# Binding a Mixed Polar and Nonpolar Surface on sll1880

A surface that mixes charges, amides and aromatic rings poses a chemical problem: a binder must cover the nonpolar patches while compensating polar groups for the water they lose. The target here, the UPF0047 protein sll1880, offered such a surface. All structures were computed, and every change in binding reflects a model's prediction rather than a measurement.

Target sequence: MISSAATFRQHQEILVIATQGKSLHNFNSKIQAVVQHSGVKTGLCTVFVRHTSASLIIQENADPDVLTDLAIFFAQLVPEDGRRYRHSTEGLDDMPAHIRSALTKTSEHIPIVNGRLGLGTWQGVFLWEHRQRPHQREVIVHVSGEV

Starting binder sequence: GLSPAEKKEERRLRKDYRKIEFAIQLTQKNALEIKAAGKMDEAAKTAVNYEADKYEAAIDELEARIKAAGNPNLGEVLVGLDELRKVLADLRKL

The predicted pose of the binder on its target:
């Protein structure tokens, strides 16, 4: 039985991230701001992308070569070649974006420790835009835990 | 002249500087986006300050390692670390 001294809270915000084509967008501070709004000190933060052609990764935020190498690897793995895919009516980058999203994360789950995301110093949370045109990407940040 | 071990340490220290620099650049971009969107409230300021605090600690640790190395070639990196501290100070003012 949880004592009456503890207050449990749930809090949600929708973040909108503007993208300008294939890219990785760090948004650690934006997620942390939602945690601050919630007042939760110990708990769980769920980050959920509301799209099938953008995704999430947690990766090293201290070496641009890591991000570049990932982008090159995925471009080689999932070519934008219309002859490869039956789903082809939405542009050359559409089915590749779905595949890249399926190979990465739709959600991340990050512990909250002493009011902060429990990320290591060099861990960045990135939104990965897989389409070539600009998009507005919606991300739900759901925070739950003890205040 | 530096020994092979000292040259290897110099390369490691320079790489660690670039790591801190890039991480700060990502934080700076994120913070400026929040500000441009008109969303730099007290919670967002606190979030940016948490990021600045951890990179300040990384700067302090690297500075101590550079000074302990006693390598005259690293004076430029020490100047760079002071420049990064100025960037962090500016972030705290957003």
């Amino acid at each position: 039985m949880i004592s009456s001294a503890a207050t449990f809270r749930q809090h949600q915000e929708i973040l909108v991230i503007a993208t300008q084509g294939k890219s990785l967008h760090n948004f650690n501070s934006k997620i942390q701001a939602v945690v601050q709004h919630s007042g939760v000190k110990t708990g769980l933060c769920t980050v959920f992308v509301r799209h099938t052609s953008a995704s999430l990764i947690i990766q090293e935020n201290a070496d641009p070569d890591v991000l570049t190498d990932l982008a090159i690897f995925f471009a080689q793995l999932v070519p934008e070649d219309g002859r490869r895919y039956r789903h082809s009516t939405e542009g050359l980058d559409d089915m590749p974006a779905h595949i890249r999203s399926a190979l990465t994360k739709t959600s991340e789950h990050i512990p909250i420790v002493n009011g902060r995301l429990g990320l290591g110093t060099w861990q960045g949370v990135f939104l990965w835009e897989h389409r070539q045109r600009p998009h507005q990407r919606e991300v739900i940040v759901h925070v739950s835990g003890e205040v | 002249g530096l020994s092979p071990a000292e040259k290897k340490e110099e390369r490691r220290l320079r790489k660690d500087y670039r790591k801190i620099e890039f991480a700060i650049q990502l934080t700076q971009k994120n913070a400026l986006e929040i500000k441009a969107a008109g969303k730099m409230d007290e919670a967002a300021k606190t979030a940016v300050n948490y990021e600045a605090d951890k990179y300040e600690a990384a700067i302090d640790e690297l500075e101590a390692r550079i000074k302990a190395a006693g390598n005259p070639n690293l004076g430029e990196v020490l100047v760079g670390l002071d420049e990064l501290r100025k960037v962090l100070a500016d972030l705290r003012k957003l």

This 94-residue minibinder faced the target with its first two helices. Each variant was built on, and compared with, the best design so far, called the template. All mutations were in the binder.

## Helix 2 and its neighbours on helix 1

The first mutation was lysine 54 to methionine, and predicted binding strength was higher than for the starting design. Both side chains lay against the target's Thr121, while the binder's Glu51 gained hydrogen bonds to target Ser29. Methionine may have suited this spot by offering similar reach without a charge. The variant became the template.

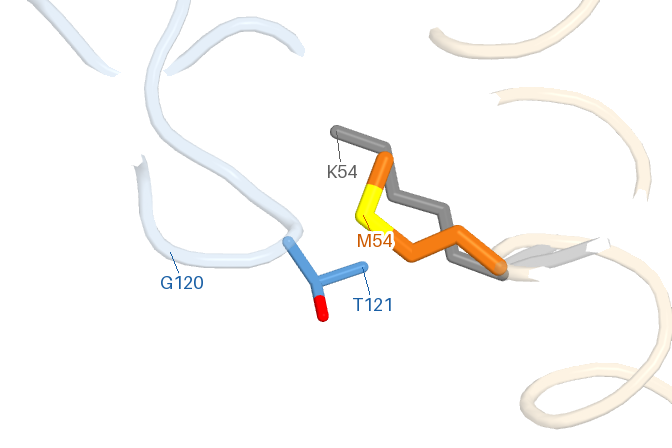
Lysine 54 to methionine beside target Gly120 and Thr121, with the old side chain gray, the new one orange and target residues blue. Dashes in these pictures mark polar contacts in a single prediction; the description keeps to bonds found in a majority of the models.

With glutamate 33 to alanine and tyrosine 55 to histidine, predicted binding was greatly diminished. In the template, Glu33 had formed a salt bridge with target Lys30, and Tyr55 had hydrogen-bonded to target Asn61 while touching Thr121 and Trp122. The variant could not be placed reliably on the target, and either mutation could have been responsible. Neither was kept.

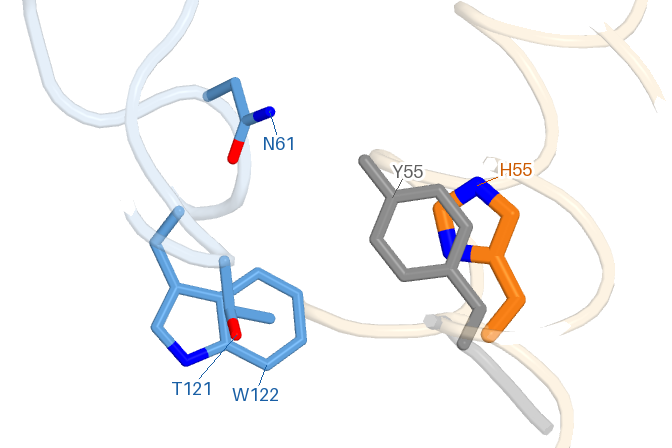
Tyrosine 55 to histidine, with target Asn61, Thr121 and Trp122.

## The middle of helix 1

A variant combining leucine 26 to alanine, asparagine 30 to tyrosine and threonine 46 to glutamine was predicted to bind about as tightly as the template. Alanine gave up leucine's packing against target Asn61 and Phe126 and only grazed Asn26. Tyrosine traded hydrogen bonds to target Asn26 for packing against Ser29 and Lys30, and glutamine preserved the contact with target Gln36. The binder's Ile20 reached target Trp122, but its Glu33 lost the salt bridge. Gains and losses may have cancelled, and the template stayed.

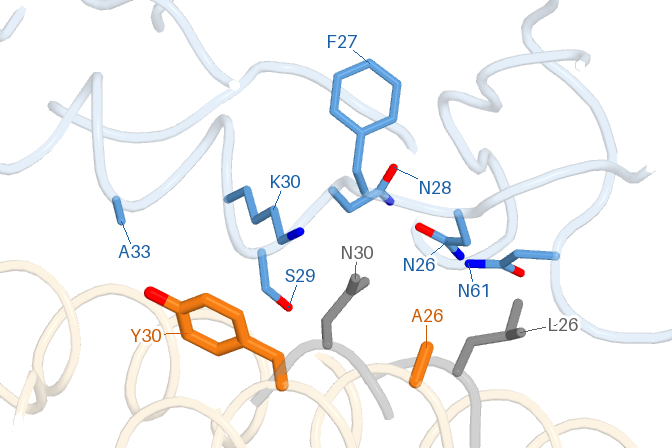
Asparagine 30 to tyrosine and leucine 26 to alanine, near target Asn26, Ser29, Lys30 and Asn61.

For isoleucine 20 to valine with leucine 26 to phenylalanine, the prediction was improved binding. Position 20 only brushed target Trp122 before and after. Phenylalanine met the same target residues as leucine: Asn26, Asn61 and Phe126. Its broader ring may have filled that space better, although the two mutations were not separated. Both entered the template.

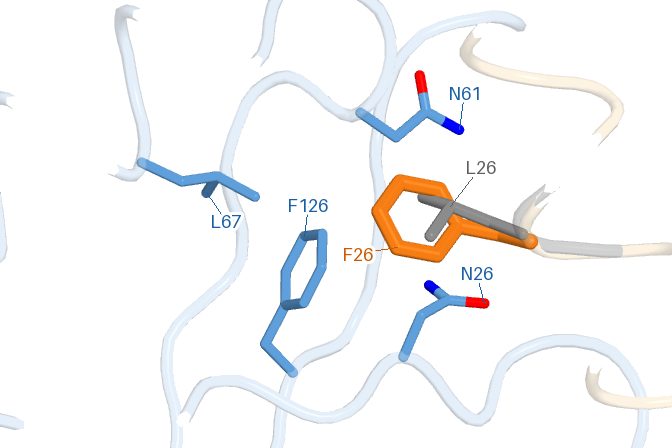
Leucine 26 to phenylalanine among target Asn26, Asn61, Leu67 and Phe126.

After phenylalanine 22 to isoleucine, the modelled grip was far looser. The ring had covered target Asn61, Ala62, Asp63 and Pro64, whereas isoleucine reached only Ala62 and Pro64. The binder's Ala23 also lost contact with target Asn61. A compact, branched side chain apparently could not span this stretch, and the mutation was dropped.

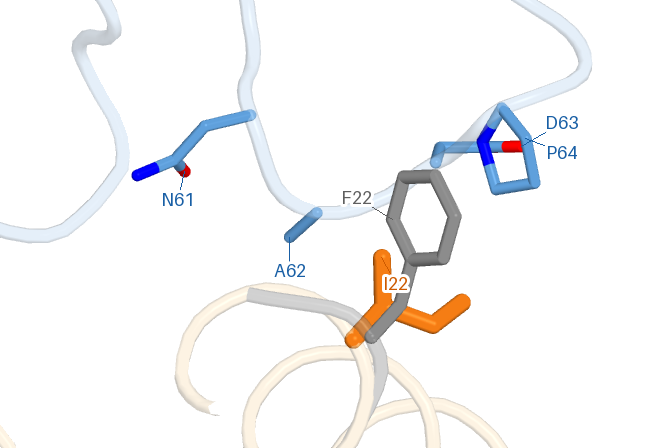
Phenylalanine 22 to isoleucine against target Asn61, Ala62, Asp63 and Pro64.

## Around the contact face

A variant with glutamate 9 to leucine, arginine 14 to lysine and glutamate 21 to arginine was expected to bind as well as the template. None of these positions held a steady contact with the target before or after, which probably explained the indifference. The template was retained.

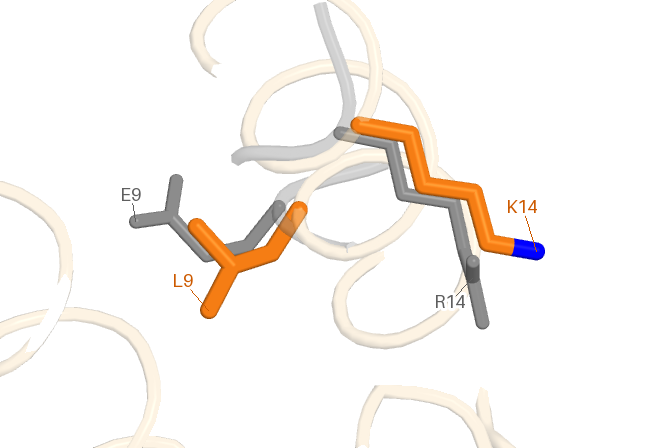
Glutamate 9 to leucine and arginine 14 to lysine, with no target residue near enough to draw.

For lysine 19 to proline, alanine 43 to arginine and glutamate 51 to arginine together, computed binding strength was far lower. On the target, Lys19 had paired with Glu60, Ala43 had nestled against Gln36 and His37, and Glu51 had hydrogen-bonded to Ser29. No dependable bound arrangement emerged for the variant. Proline can disrupt a helix and arginine can crowd a tight space, but no single cause could be assigned. All three were discarded.

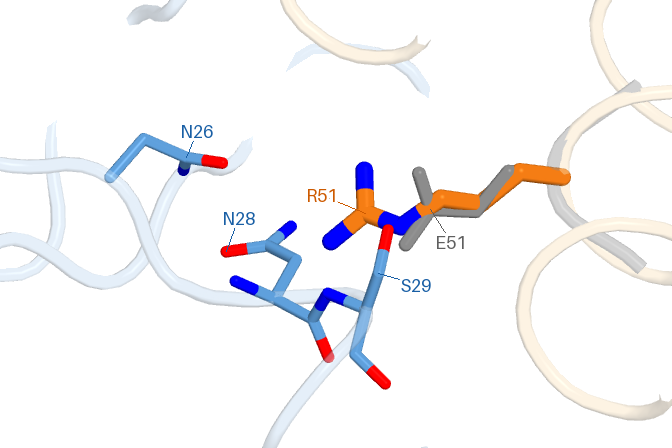
Glutamate 51 to arginine, overlaid on the template's pose near target Asn26, Asn28 and Ser29.

## Helix 1 along the target's loops

With phenylalanine 22 to leucine, binding appeared sharply diminished in the model. Like isoleucine, leucine kept target Ala62 and Pro64 but lost Asn61 and Asp63, and the binder's Ala23 again parted from Asn61. Two aliphatic replacements faring alike suggested that ring size and flatness mattered beyond hydrophobicity. Phenylalanine stayed.

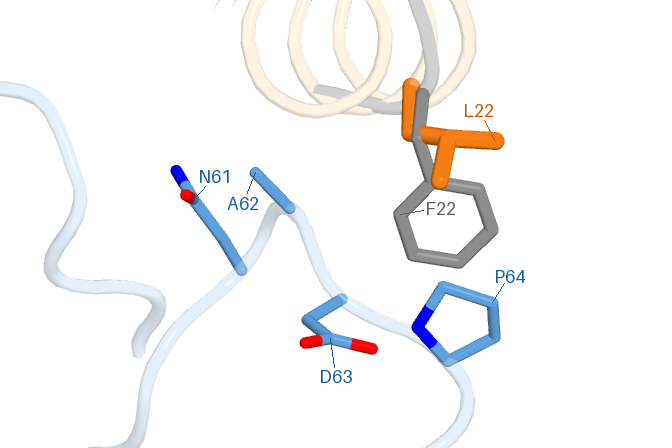
Phenylalanine 22 to leucine against target Asn61, Ala62, Asp63 and Pro64.

The variant with lysine 29 to alanine and asparagine 30 to aspartate was predicted to bind about as tightly as the template. Alanine lost only a glancing contact with target His25. Aspartate exchanged a hydrogen bond to target Asn26 for bonds to the backbone of Asn28, Ser29 and Lys30, plus a salt bridge with Lys30. These added contacts brought no clear gain, perhaps because burying a carboxylate is costly. The pair was not adopted.

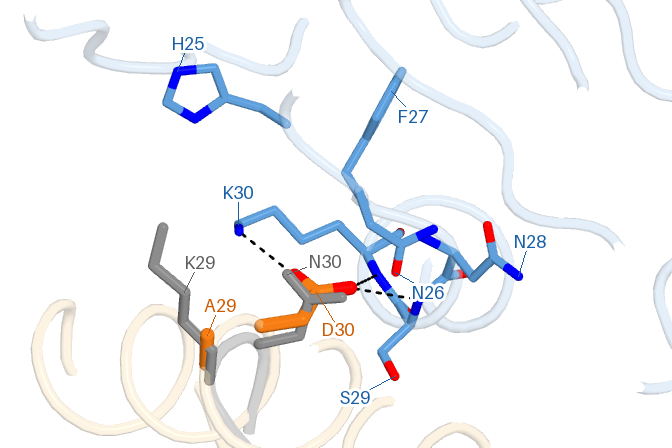
Asparagine 30 to aspartate and lysine 29 to alanine, beside target His25 through Lys30.

## The interface periphery

For glycine 80 to arginine, the prediction was unaffected binding. This position on helix 3 made no lasting target contact with either residue, and the template stood.

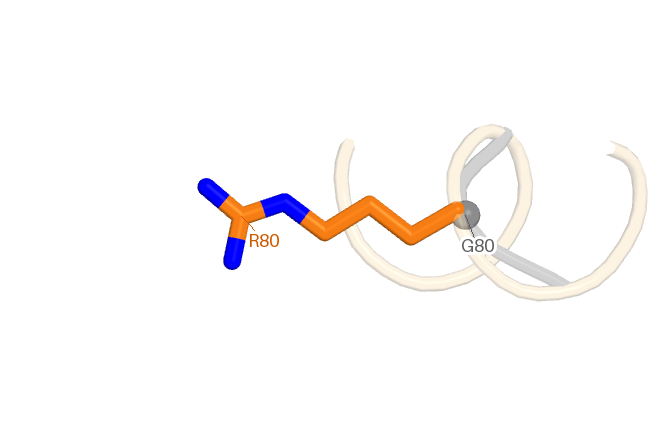
Glycine 80 to arginine, with no target residue close enough to show.

With arginine 14 to lysine alone, the computed grip was neither tighter nor looser. The swap conserved a positive charge that did not engage the target, and it was not kept.

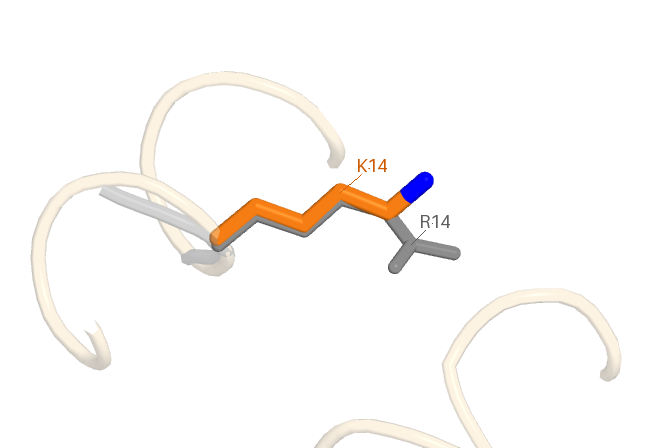
Arginine 14 to lysine, with no target residue in drawing range.

The glutamate 21 to arginine variant was expected to bind as well as the template. Neither side chain steadily touched the target, so the charge reversal seemed immaterial. The template was unchanged.

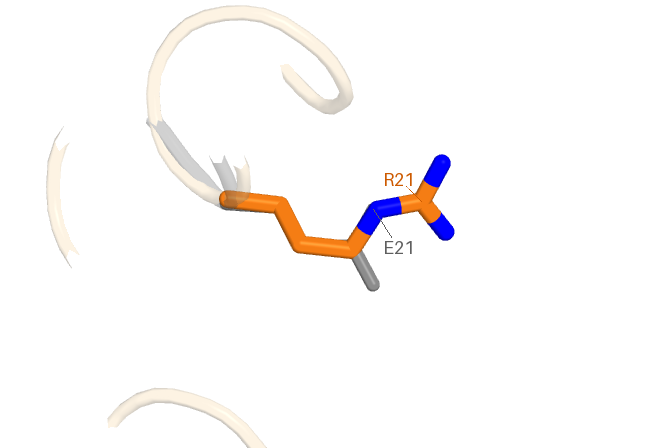
Glutamate 21 to arginine, with no target residue nearby to display.

## Around target Ser29, Lys30 and Trp122

For lysine 15 to tyrosine with asparagine 30 to glycine, predicted binding strength was lower. Tyrosine turned a marginal contact with target Asp63 into packing and a hydrogen bond, but glycine lost asparagine's contacts with target Asn26 and Ser29. That loss, or glycine's tendency to loosen helices, may have outweighed the gain, though neither mutation was tried alone. Both were set aside.

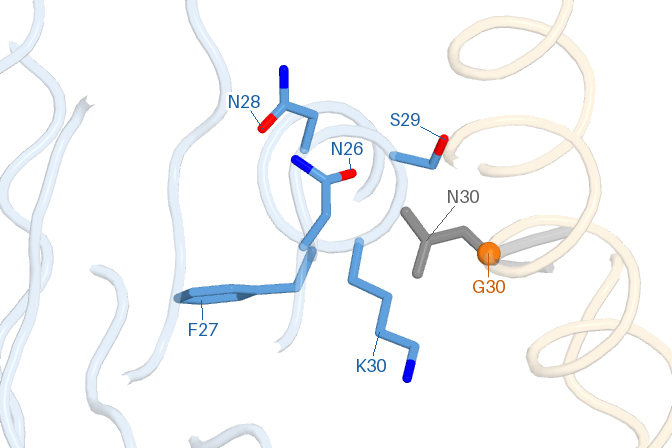
Asparagine 30 to glycine, facing target Asn26 through Lys30.

With glutamate 21 to arginine, asparagine 30 to aspartate and alanine 58 to valine, modelled binding was enhanced. Arginine still had no steady target partner. Aspartate again hydrogen-bonded to the backbone of target Asn28 and Ser29 and paired with Lys30, while valine put a larger nonpolar group where alanine had touched target Trp122. Salt bridges from binder Lys19 to target Glu60 and from binder Asp53 to target Arg116 disappeared. Since the other two mutations had appeared in neutral variants, valine was a plausible contributor, but it was never isolated. All three joined the template.

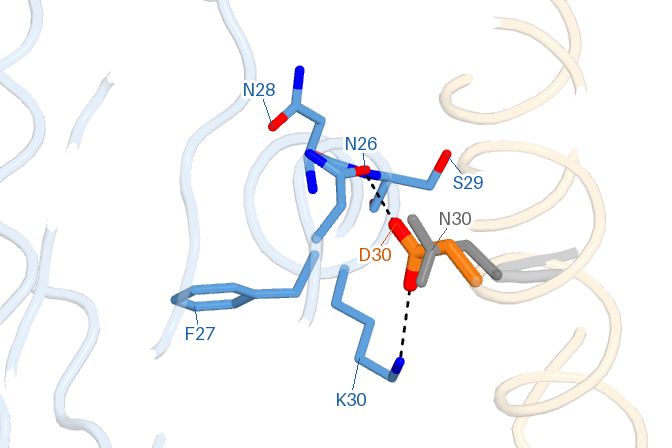
Asparagine 30 to aspartate, beside target Phe27, Asn28, Ser29 and Lys30.

The glutamate 33 to leucine variant was predicted to bind less tightly than this template. A salt bridge with target Lys30 gave way to a faint nonpolar contact, suggesting that the lysine was better served by an acid. Glutamate was retained.

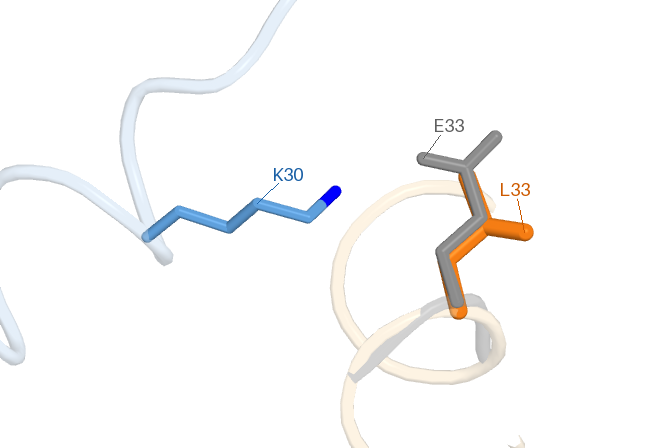
Glutamate 33 to leucine beside target Lys30.

## What the target wants from a binder

The best design carried Val20, Arg21, Phe26, Asp30, Met54 and Val58, and was predicted to bind far better than the starting design.

Final binder sequence: GLSPAEKKEERRLRKDYRKVRFAIQFTQKDALEIKAAGKMDEAAKTAVNYEADMYEAVIDELEARIKAAGNPNLGEVLVGLDELRKVLADLRKL

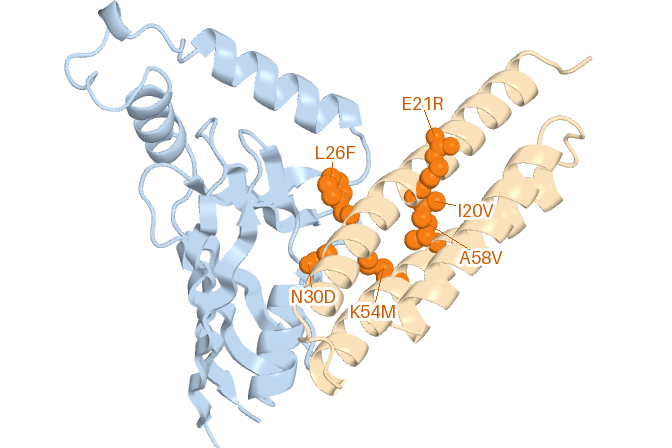
The final complex, with the target pale blue, the binder pale orange and side chains that differ from the start as orange spheres.

The predictions most clearly favored an aromatic ring at binder position 22, across target Asn61 to Pro64, methionine over lysine at 54, against Thr121, and glutamate at 33, facing Lys30. With support only from combined mutations, they favored phenylalanine at 26 near target Phe126, aspartate at 30 beside the Asn28 to Lys30 backbone, and valine at 58 against Trp122. Binder Tyr55 and Glu51 supplied hydrogen bonds to target Asn61 and Ser29, and Ala43, Ala47 and Tyr50 lined the target helix bearing Gln32 and Gln36.

The predictions argued against leucine or isoleucine at 22 and leucine at 33. Glycine at 30, histidine at 55, proline at 19 and arginine at 43 or 51 warranted caution, although each appeared only alongside other mutations. Changes confined to positions away from the target made little predicted difference.